Shaping a nanobody against a TfoX N-terminal domain

A phenylalanine in a loop is the most distinctive residue of this site on a TfoX N-terminal domain-containing protein from Nitrososphaerota. Side chains from several parts of the starting nanobody converge on its ring. Every structure here is a model, and every effect on binding comes from calculation rather than experiment.

Target: MPNYHSLKNKVAEIPKVTTKPMFGYQCYSISGKFFVGFSNKNDWQVIIRLPKEEQQIAIKTNGIKPFSHGAKMGWIEVNSTLVTNNSALKWVKKGHEYAKSLAKQ

Starting nanobody: QVQLVESGGGLVQAGDSLRLSCAASGRTDSVYISGWFRQAPGKERERVASINRDGTSKDYADSVKGRFTISRDNAKRTLYLQMNTLKPEDTAVYYCAALDYYDNLYWGQGTQVTVSS

Predicted structure:
Amino acid sequence: MPNYHSLKNKVAEIPKVTTKPMFGYQCYSISGKFFVGFSNKNDWQVIIRLPKEEQQIAIKTNGIKPFSHGAKMGWIEVNSTLVTNNSALKWVKKGHEYAKSLAKQ
Amino acid sequence: QVQLVESGGGLVQAGDSLRLSCAASGRTDSVYISGWFRQAPGKERERVASINRDGTSKDYADSVKGRFTISRDNAKRTLYLQMNTLKPEDTAVYYCAALDYYDNLYWGQGTQVTVSS
Repeated sequence: MPNYHSLKNKVAEIPKVTTKPMFGYQCYSISGKFFVGFSNKNDWQVIIRLPKEEQQIAIKTNGIKPFSHGAKMGWIEVNSTLVTNNSALKWVKKGHEYAKSLAKQ
Repeated sequence: QVQLVESGGGLVQAGDSLRLSCAASGRTDSVYISGWFRQAPGKERERVASINRDGTSKDYADSVKGRFTISRDNAKRTLYLQMNTLKPEDTAVYYCAALDYYDNLYWGQGTQVTVSS
């Protein structure tokens, strides 16, 4: 996809998510846990928080790498110009489920 | 609970340097991202710089790249912003911010930086 706006609109439709700016990203959370962020600087740059094992799988995909500020916490960086909407949405949904599991602990 | 207190702001002339400090107290062990933000009158708060816990990753707004340097001293629990070649456009209240691994976001009260031409 040429930019993240379509993906961002789909994320905003997820029930009970909230959003606020965080360190240069417009971030979405569920139950107080952030799972996805959209760069205010670059309309192609998306960050997603994943479980460690899912992070290691995701970064094997062209256009996905560890997000350096949050790599230890499972964050990935997705280049929206190099991945499909469906691929990016797949990772967002995994991040959303991970955030829900963290909130229950 | 994390408390953040900024210091080092003031009135300077264009071209001057200034160093801001942010002292952190409380349960700081879980903080993994820290940063500096600024807000000019009538404008939204914007990120200036951010840094991860061990200092291996730093990021800057384009408007300050090459002029500002973020750093931290974990032993003193202090975050710094070295501001060189200051411009009138840098005039703002500067805020320290921290994010912990529980997703709590903490803010300081701010310190005023005023750059006259």

Numbering runs sequentially along each chain, with no antibody scheme. That ring is the target's Phe23, and the nanobody meets it with Ile33, Phe37, Arg47, Ser50, Ala97, Leu99 and Leu105. Its CDR2 loop lies against the target's Ser68 and His69, while CDR3 reaches the target's Lys33, Phe34 and Arg49. Each candidate carries mutations in the nanobody and is compared with the parent sequence, the best design so far.

The first candidate pairs Tyr32→Asn in CDR1 with Asn52→Tyr in CDR2, and computed binding goes down sharply. Tyr32 rests against the target's Met73, while Asn52 only grazes its Ser68 and His69. The variant cannot be placed reliably, so its contacts are unknown, but asparagine is probably a poor substitute for a ring beside methionine.

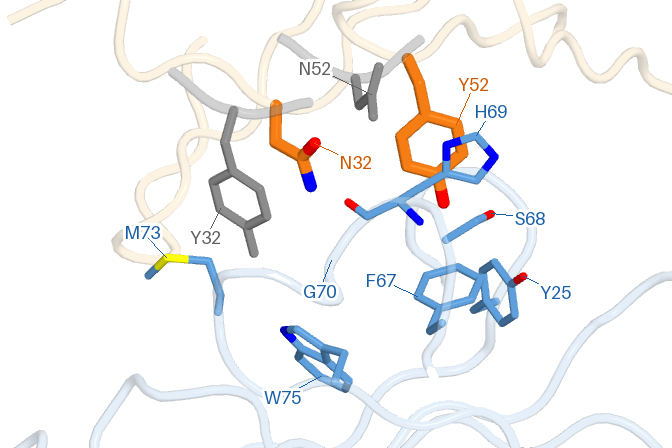
Tyr32→Asn and Asn52→Tyr near the target's Ser68, His69 and Met73, with old side chains gray, new ones orange and target residues blue. Each close-up shows one of several predicted models, with close polar atoms joined by dashes; the text goes by what most predictions agree on, which may be fewer bonds.

With Ile33→Val in CDR1 and Ser57→Ile and Asp59→Glu in CDR2, the modelled interaction gets weaker. In the parent, Ile33 touches the target's Phe23 and His69, Ser57 hydrogen-bonds to its Ser68 and His69, and Asp59 is peripheral. No dependable binding geometry emerges, though a branched isoleucine may be too bulky for the serine's place.

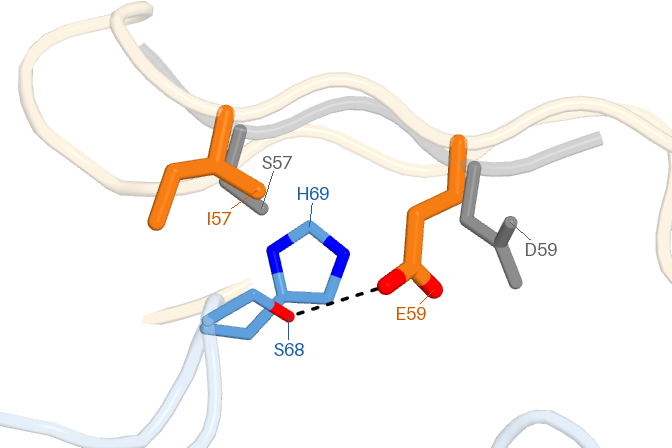
Ser57→Ile and Asp59→Glu beside the target's Ser68 and His69.

Combining Ile33→Phe with Tyr101→Arg and Tyr102→Asn in CDR3 gives a poorer predicted binder. The new phenylalanine still meets the target's Phe23 and His69, and the arginine still lies along its Met73. However, Asn102 lacks the tyrosine's backbone hydrogen bond to the target's Lys33, and the nanobody's Ser50 slips off Phe23. Either loss could contribute.

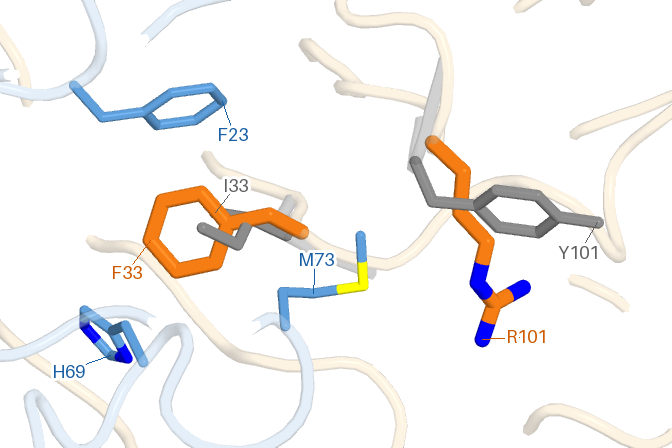
Ile33→Phe and Tyr101→Arg with the target's Phe23, His69 and Met73.

Tyr32→His and Gly35→Met in CDR1, together with Ser57→Leu, are strongly disfavored by the calculation. The model finds no convincing arrangement. Histidine offers the target's Met73 a smaller, more polar ring, and the other mutations add bulk where a glycine skims its Phe23 and a serine bonds to its Ser68 and His69, so crowding is plausible.

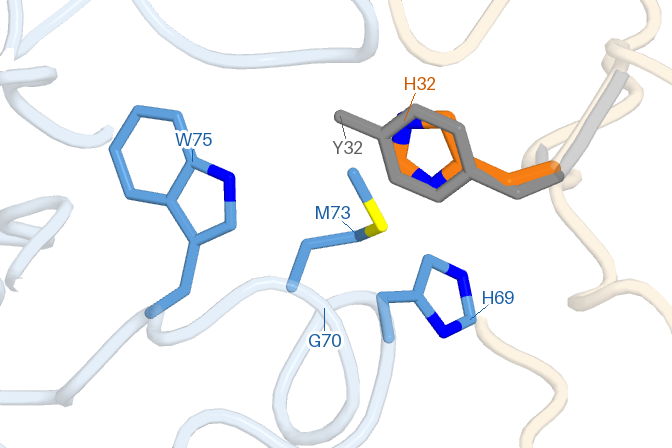
Tyr32→His, laid onto the parent's pose, near the target's His69, Gly70, Met73 and Trp75.

Next come Val31→Ile in CDR1, Ser57→Ala and Tyr102→Gly, and computed binding goes up. Neither residue at 31 holds a lasting contact. Ala57 gives up the serine's hydrogen bonds but stays against the target's Ser68, and Gly102 only brushes its Lys33. Elsewhere, the nanobody's Tyr32 gains a hydrogen bond to the target's Trp75, perhaps because smaller side chains let the loops settle differently. This becomes the parent sequence.

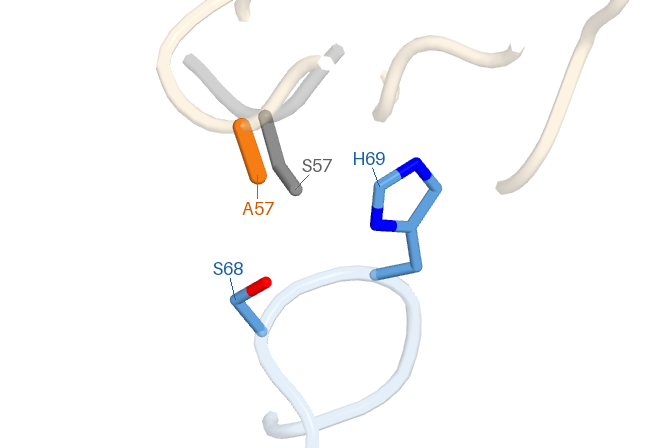
Ser57→Ala beside the target's Ser68 and His69.

Lys58→Arg and Asp59→Glu in CDR2, with Leu105→Ile in CDR3, make a better predicted binder. Position 58 stays at the fringe of the target's His69, which the longer Glu59 now leans against. Ile105 trades the target's Phe23 for its Met22, a suitably nonpolar partner, while the nanobody's Ser50 loses contact with Phe23. The credit cannot be divided, and all three mutations are carried forward.

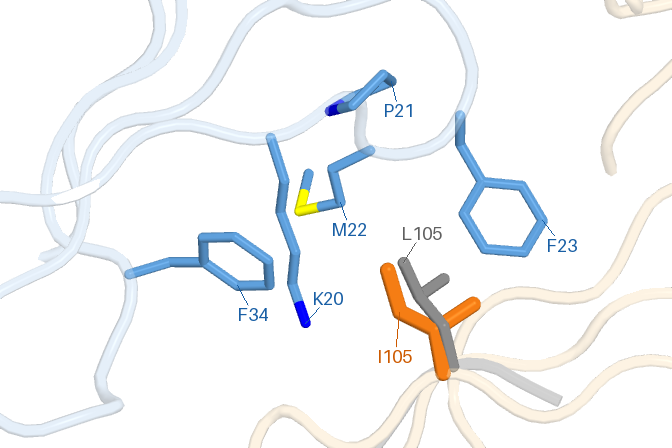
Leu105→Ile near the target's Met22, Phe23 and Phe34.

Reverting with Ala57→Ser, Glu59→Asp and Ile105→Leu makes the modelled interaction much weaker. Ser57 regains its hydrogen bonds to the target's Ser68 and His69, and Asp59 withdraws from that histidine. Leu105 leaves the target's Met22 for Phe23, which the nanobody's Ser50 rejoins and its Ala97 abandons. Extra hydrogen bonds evidently do not guarantee a better prediction.

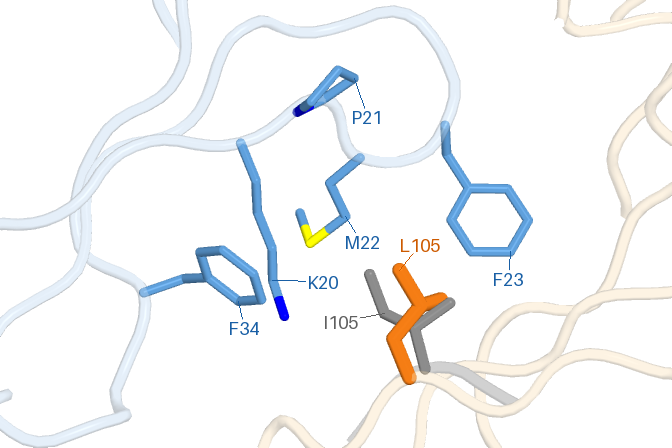
Ile105→Leu near the target's Met22, Phe23 and Phe34.

For Ile33→Tyr, Ala57→Ser and Arg58→Thr, computed binding drops steeply. Tyr33 keeps the contacts with the target's Phe23 and His69, Ser57 again bonds to its Ser68 and His69, and position 58 remains marginal. The nanobody's Tyr32 loses its bond to the target's Trp75, possibly displaced by the larger neighbor.

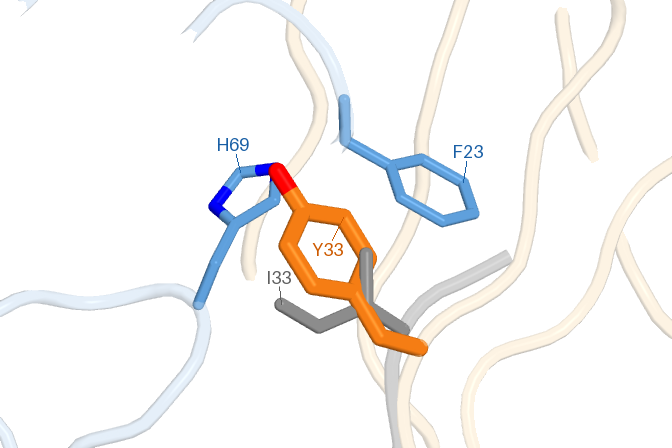
Ile33→Tyr with the target's Phe23 and His69.

The pair Glu59→Asp and Tyr101→Ser is favored by the calculation. Asp59 retreats to the edge of the target's His69, and Ser101 still touches its Met73, so neither the glutamate's reach nor the aromatic ring seems necessary. These contacts do not explain the gain. The candidate becomes the parent sequence, and in its model Ala57 also meets the target's His69, while Gly102 makes a backbone hydrogen bond to the target's Lys33.

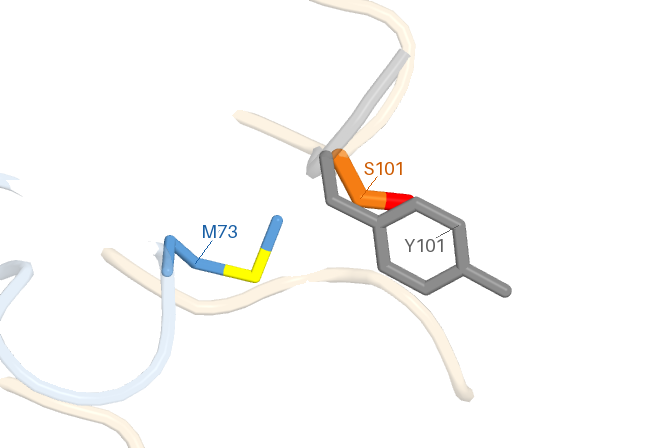
Tyr101→Ser beside the target's Met73.

Ala57→Val, with Leu99→Pro and Ser101→Thr in CDR3, yields a far poorer predicted binder. Its position on the target is uncertain. The parent's Leu99 covers the target's Met22 and Phe23, and proline would shorten that nonpolar reach while constraining the loop. Valine and threonine also add branches where small residues meet the target's Ser68, His69 and Met73.

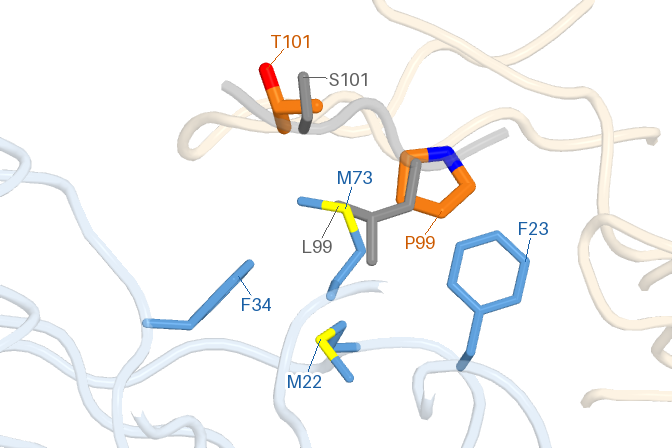
Leu99→Pro and Ser101→Thr, laid onto the parent's pose, near the target's Met22, Phe23 and Met73.

When CDR3 takes Gly102→Lys, Asp103→Trp and Ile105→Met, the modelled interaction weakens greatly. No trustworthy complex results. Asp103 normally lies against the target's Lys33 and Phe34, hydrogen-bonds to the Phe34 backbone and forms a salt bridge with its Arg49. Tryptophan cannot supply that charge, and the new lysine may repel this basic patch. Methionine also replaces the isoleucine that meets the target's Met22.

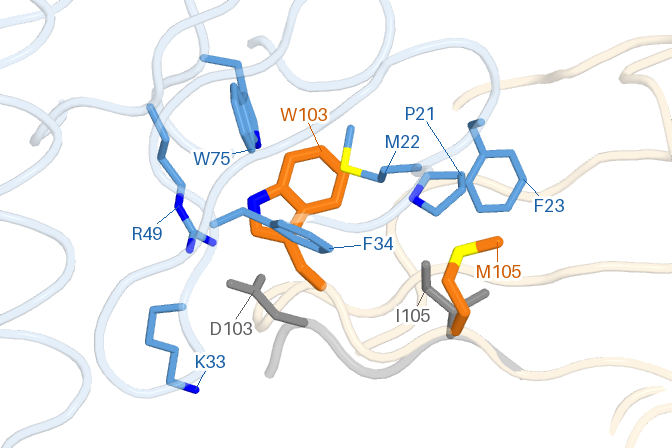
Asp103→Trp and Ile105→Met, laid onto the parent's pose, near the target's Met22, Lys33, Phe34 and Arg49.

Ser34→Thr in CDR1, Ala57→Thr and Ala98→Leu in CDR3 send computed binding far down. Positions 34 and 98 hardly reach the target's Phe23 before or after, and Thr57 keeps alanine's partners. Yet the nanobody loses both Tyr32's bond to the target's Trp75 and Ser50's backbone bond to its His69. The added bulk may shift the loops.

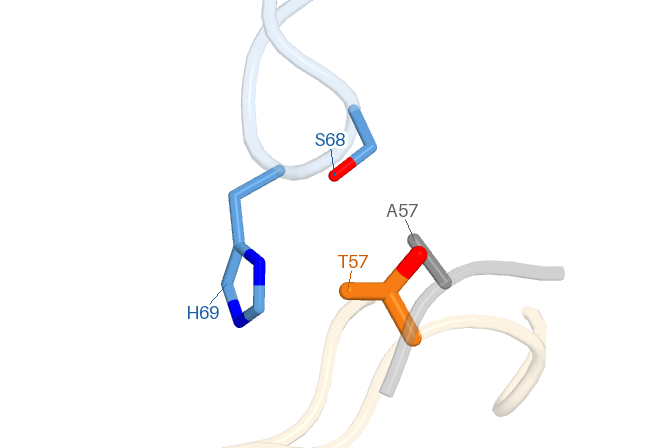
Ala57→Thr beside the target's Ser68 and His69.

A candidate with Arg58→Ala, Leu99→Phe and Gly102→Ala is heavily disfavored by the calculation. Phe99 keeps the target's Met22 and Phe23 and adds its Phe34, while position 58 stays peripheral. But Ala102 loses the backbone bond to the target's Lys33, and the nanobody's Ala57 parts from the target's His69. The wider aromatic contact apparently does not compensate.

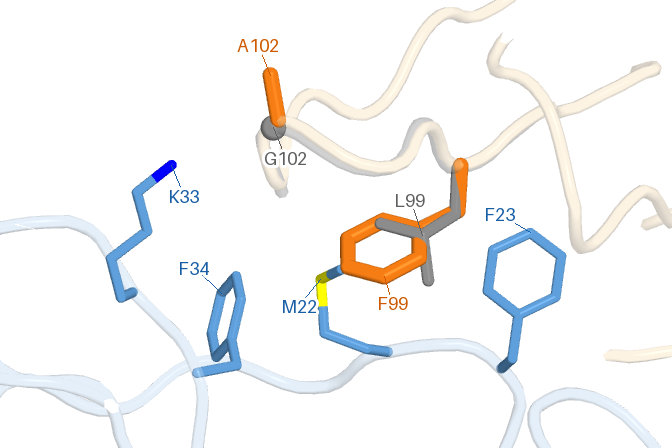
Leu99→Phe and Gly102→Ala with the target's Met22, Phe23, Lys33 and Phe34.

Ile33→Pro, Ser34→Ala and Leu99→Met produce a much poorer predicted binder. The model cannot settle on a placement. Ser34 has little contact to lose, but Ile33 and Leu99 both bear on the target's Phe23. Proline may distort CDR1, and flexible methionine may fit the ring less snugly than leucine.

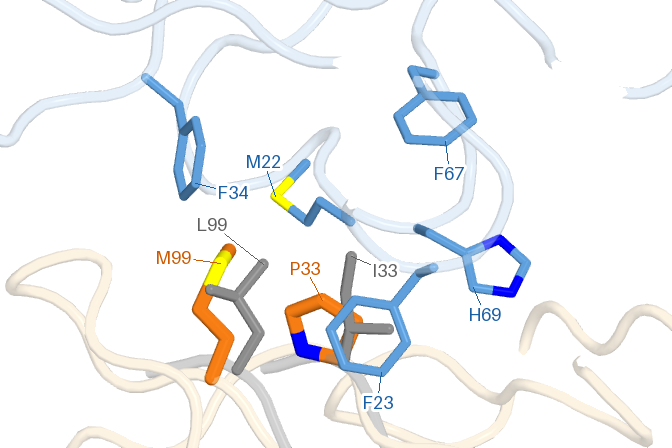
Leu99→Met and Ile33→Pro near the target's Met22, Phe23 and His69.

With Tyr32→Gln and Ile33→Val, computed binding falls a long way. Gln32 retains the target's Met73 but loses the tyrosine's contact with Gly70 and bond to Trp75. Val33 keeps isoleucine's partners. The nanobody's Arg47 gains a hydrogen bond to the target's Phe23 backbone, but its Ala57 contact and Ser50 backbone bond with the target's His69 disappear. The smaller pair probably supports this loop less well.

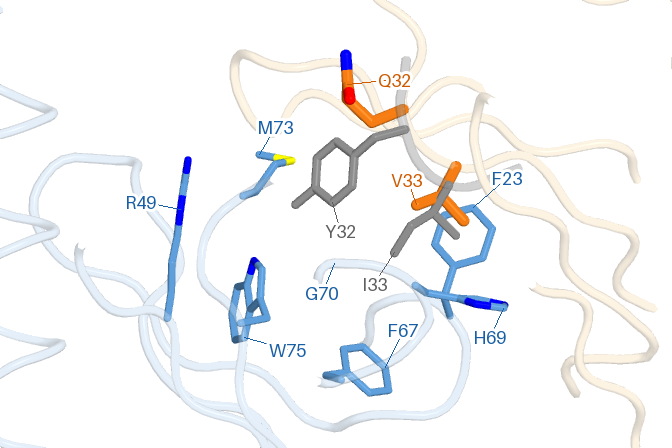
Tyr32→Gln and Ile33→Val with the target's Phe23, His69, Gly70, Met73 and Trp75.

Thr56→Asp in CDR2, Gly102→Asn and Ile105→Val make the modelled interaction weaker. Position 56 has no persistent partner either way. Asn102 loses the backbone bond to the target's Lys33, and Val105 leaves its Met22 and only skims Phe23, suggesting that valine is too short here.

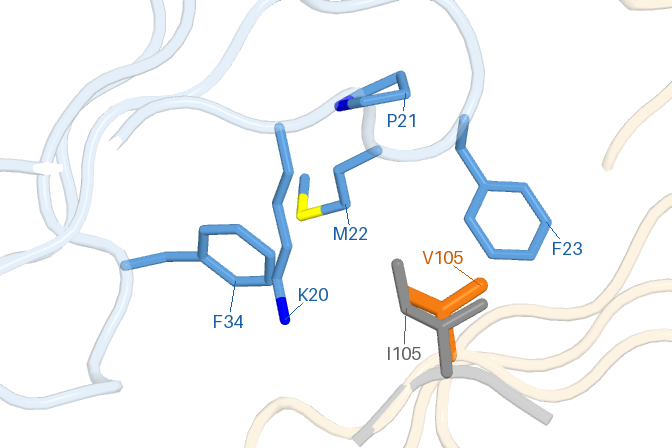
Ile105→Val near the target's Met22 and Phe23.

The calculation strongly disfavors Ser50→Asp in CDR2 combined with Asp103→Gln and Ile105→Val. The new contacts cannot be read with confidence. Neutral glutamine cannot reproduce the salt bridge to the target's Arg49, and valine has less reach toward its Met22. Aspartate introduces a charge where Ser50 hydrogen-bonds to the target's His69, which may be costly close to a nonpolar patch.

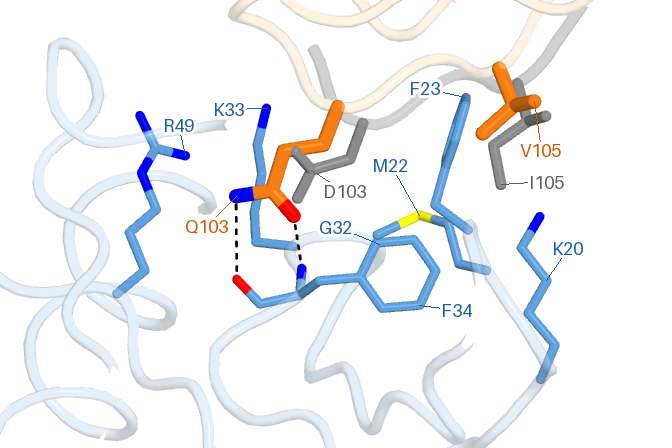
Asp103→Gln and Ile105→Val near the target's Met22, Lys33, Phe34 and Arg49.

Ile51→Leu in CDR2 and Ala97→Tyr in CDR3 give a much poorer predicted binder. Again no reliable complex is found. Ile51 scarcely meets the target's His69, whereas Ala97 sits directly against its Phe23. A tyrosine in place of that methyl group probably leaves the target's ring too little room.

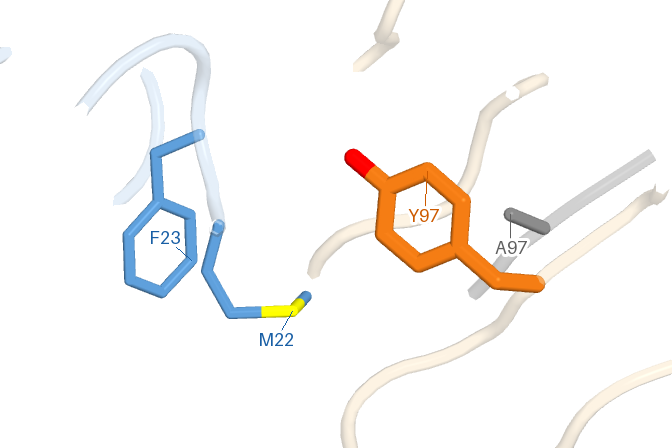
Ala97→Tyr beside the target's Met22 and Phe23.

The best design is the parent sequence established by Glu59→Asp and Tyr101→Ser. It differs from the start by Val31→Ile, Ser57→Ala, Lys58→Arg, Tyr101→Ser, Tyr102→Gly and Leu105→Ile. It is a far better predicted binder, with a confidently modelled interface.

Final nanobody: QVQLVESGGGLVQAGDSLRLSCAASGRTDSIYISGWFRQAPGKERERVASINRDGTARDYADSVKGRFTISRDNAKRTLYLQMNTLKPEDTAVYYCAALDSGDNIYWGQGTQVTVSS

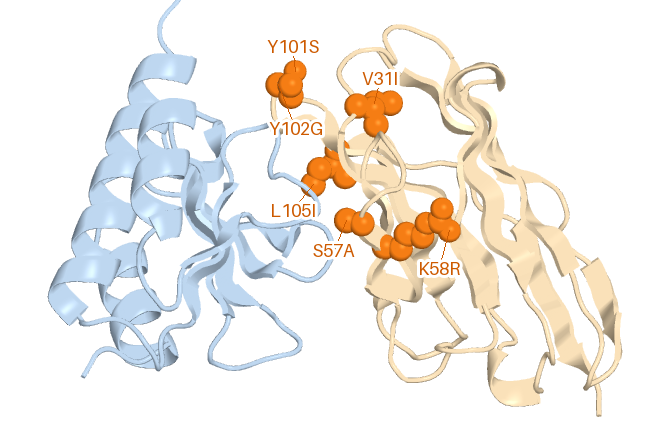
The whole final complex, with the target pale blue, the nanobody pale orange and side chains that differ from the start as orange spheres.

Because the mutations always come in groups, the preferences at single positions are inferences. The predictions favor a close, largely nonpolar enclosure for the target's Phe23, built from the nanobody's Ile33, small Ala97, Leu99 and framework residues Phe37 and Arg47. Leu99 and Ile105 cover the neighboring Met22.

Along the target's loop from Ser68 to Met73, they favor Ala57 for close contact, Ser50 and Asn52 for hydrogen bonds, and a small Ser101. The nanobody's Tyr32 supplies a ring for the target's Gly70 and Met73 and a hydrogen bond to its Trp75. The target's basic residues call for acids: Asp103 for Arg49, Asp54 for Lys72 and Asp62 for Lys41, although the nanobody's Lys65 also leaves a like charge near that last lysine. Gly102 meets the target's Lys33 through its backbone.

The predictions argue against anything larger than alanine at nanobody positions 57 and 97, aromatic rings or proline at 33 and 99, valine at 105, and the loss of Tyr32 or the charge on Asp103.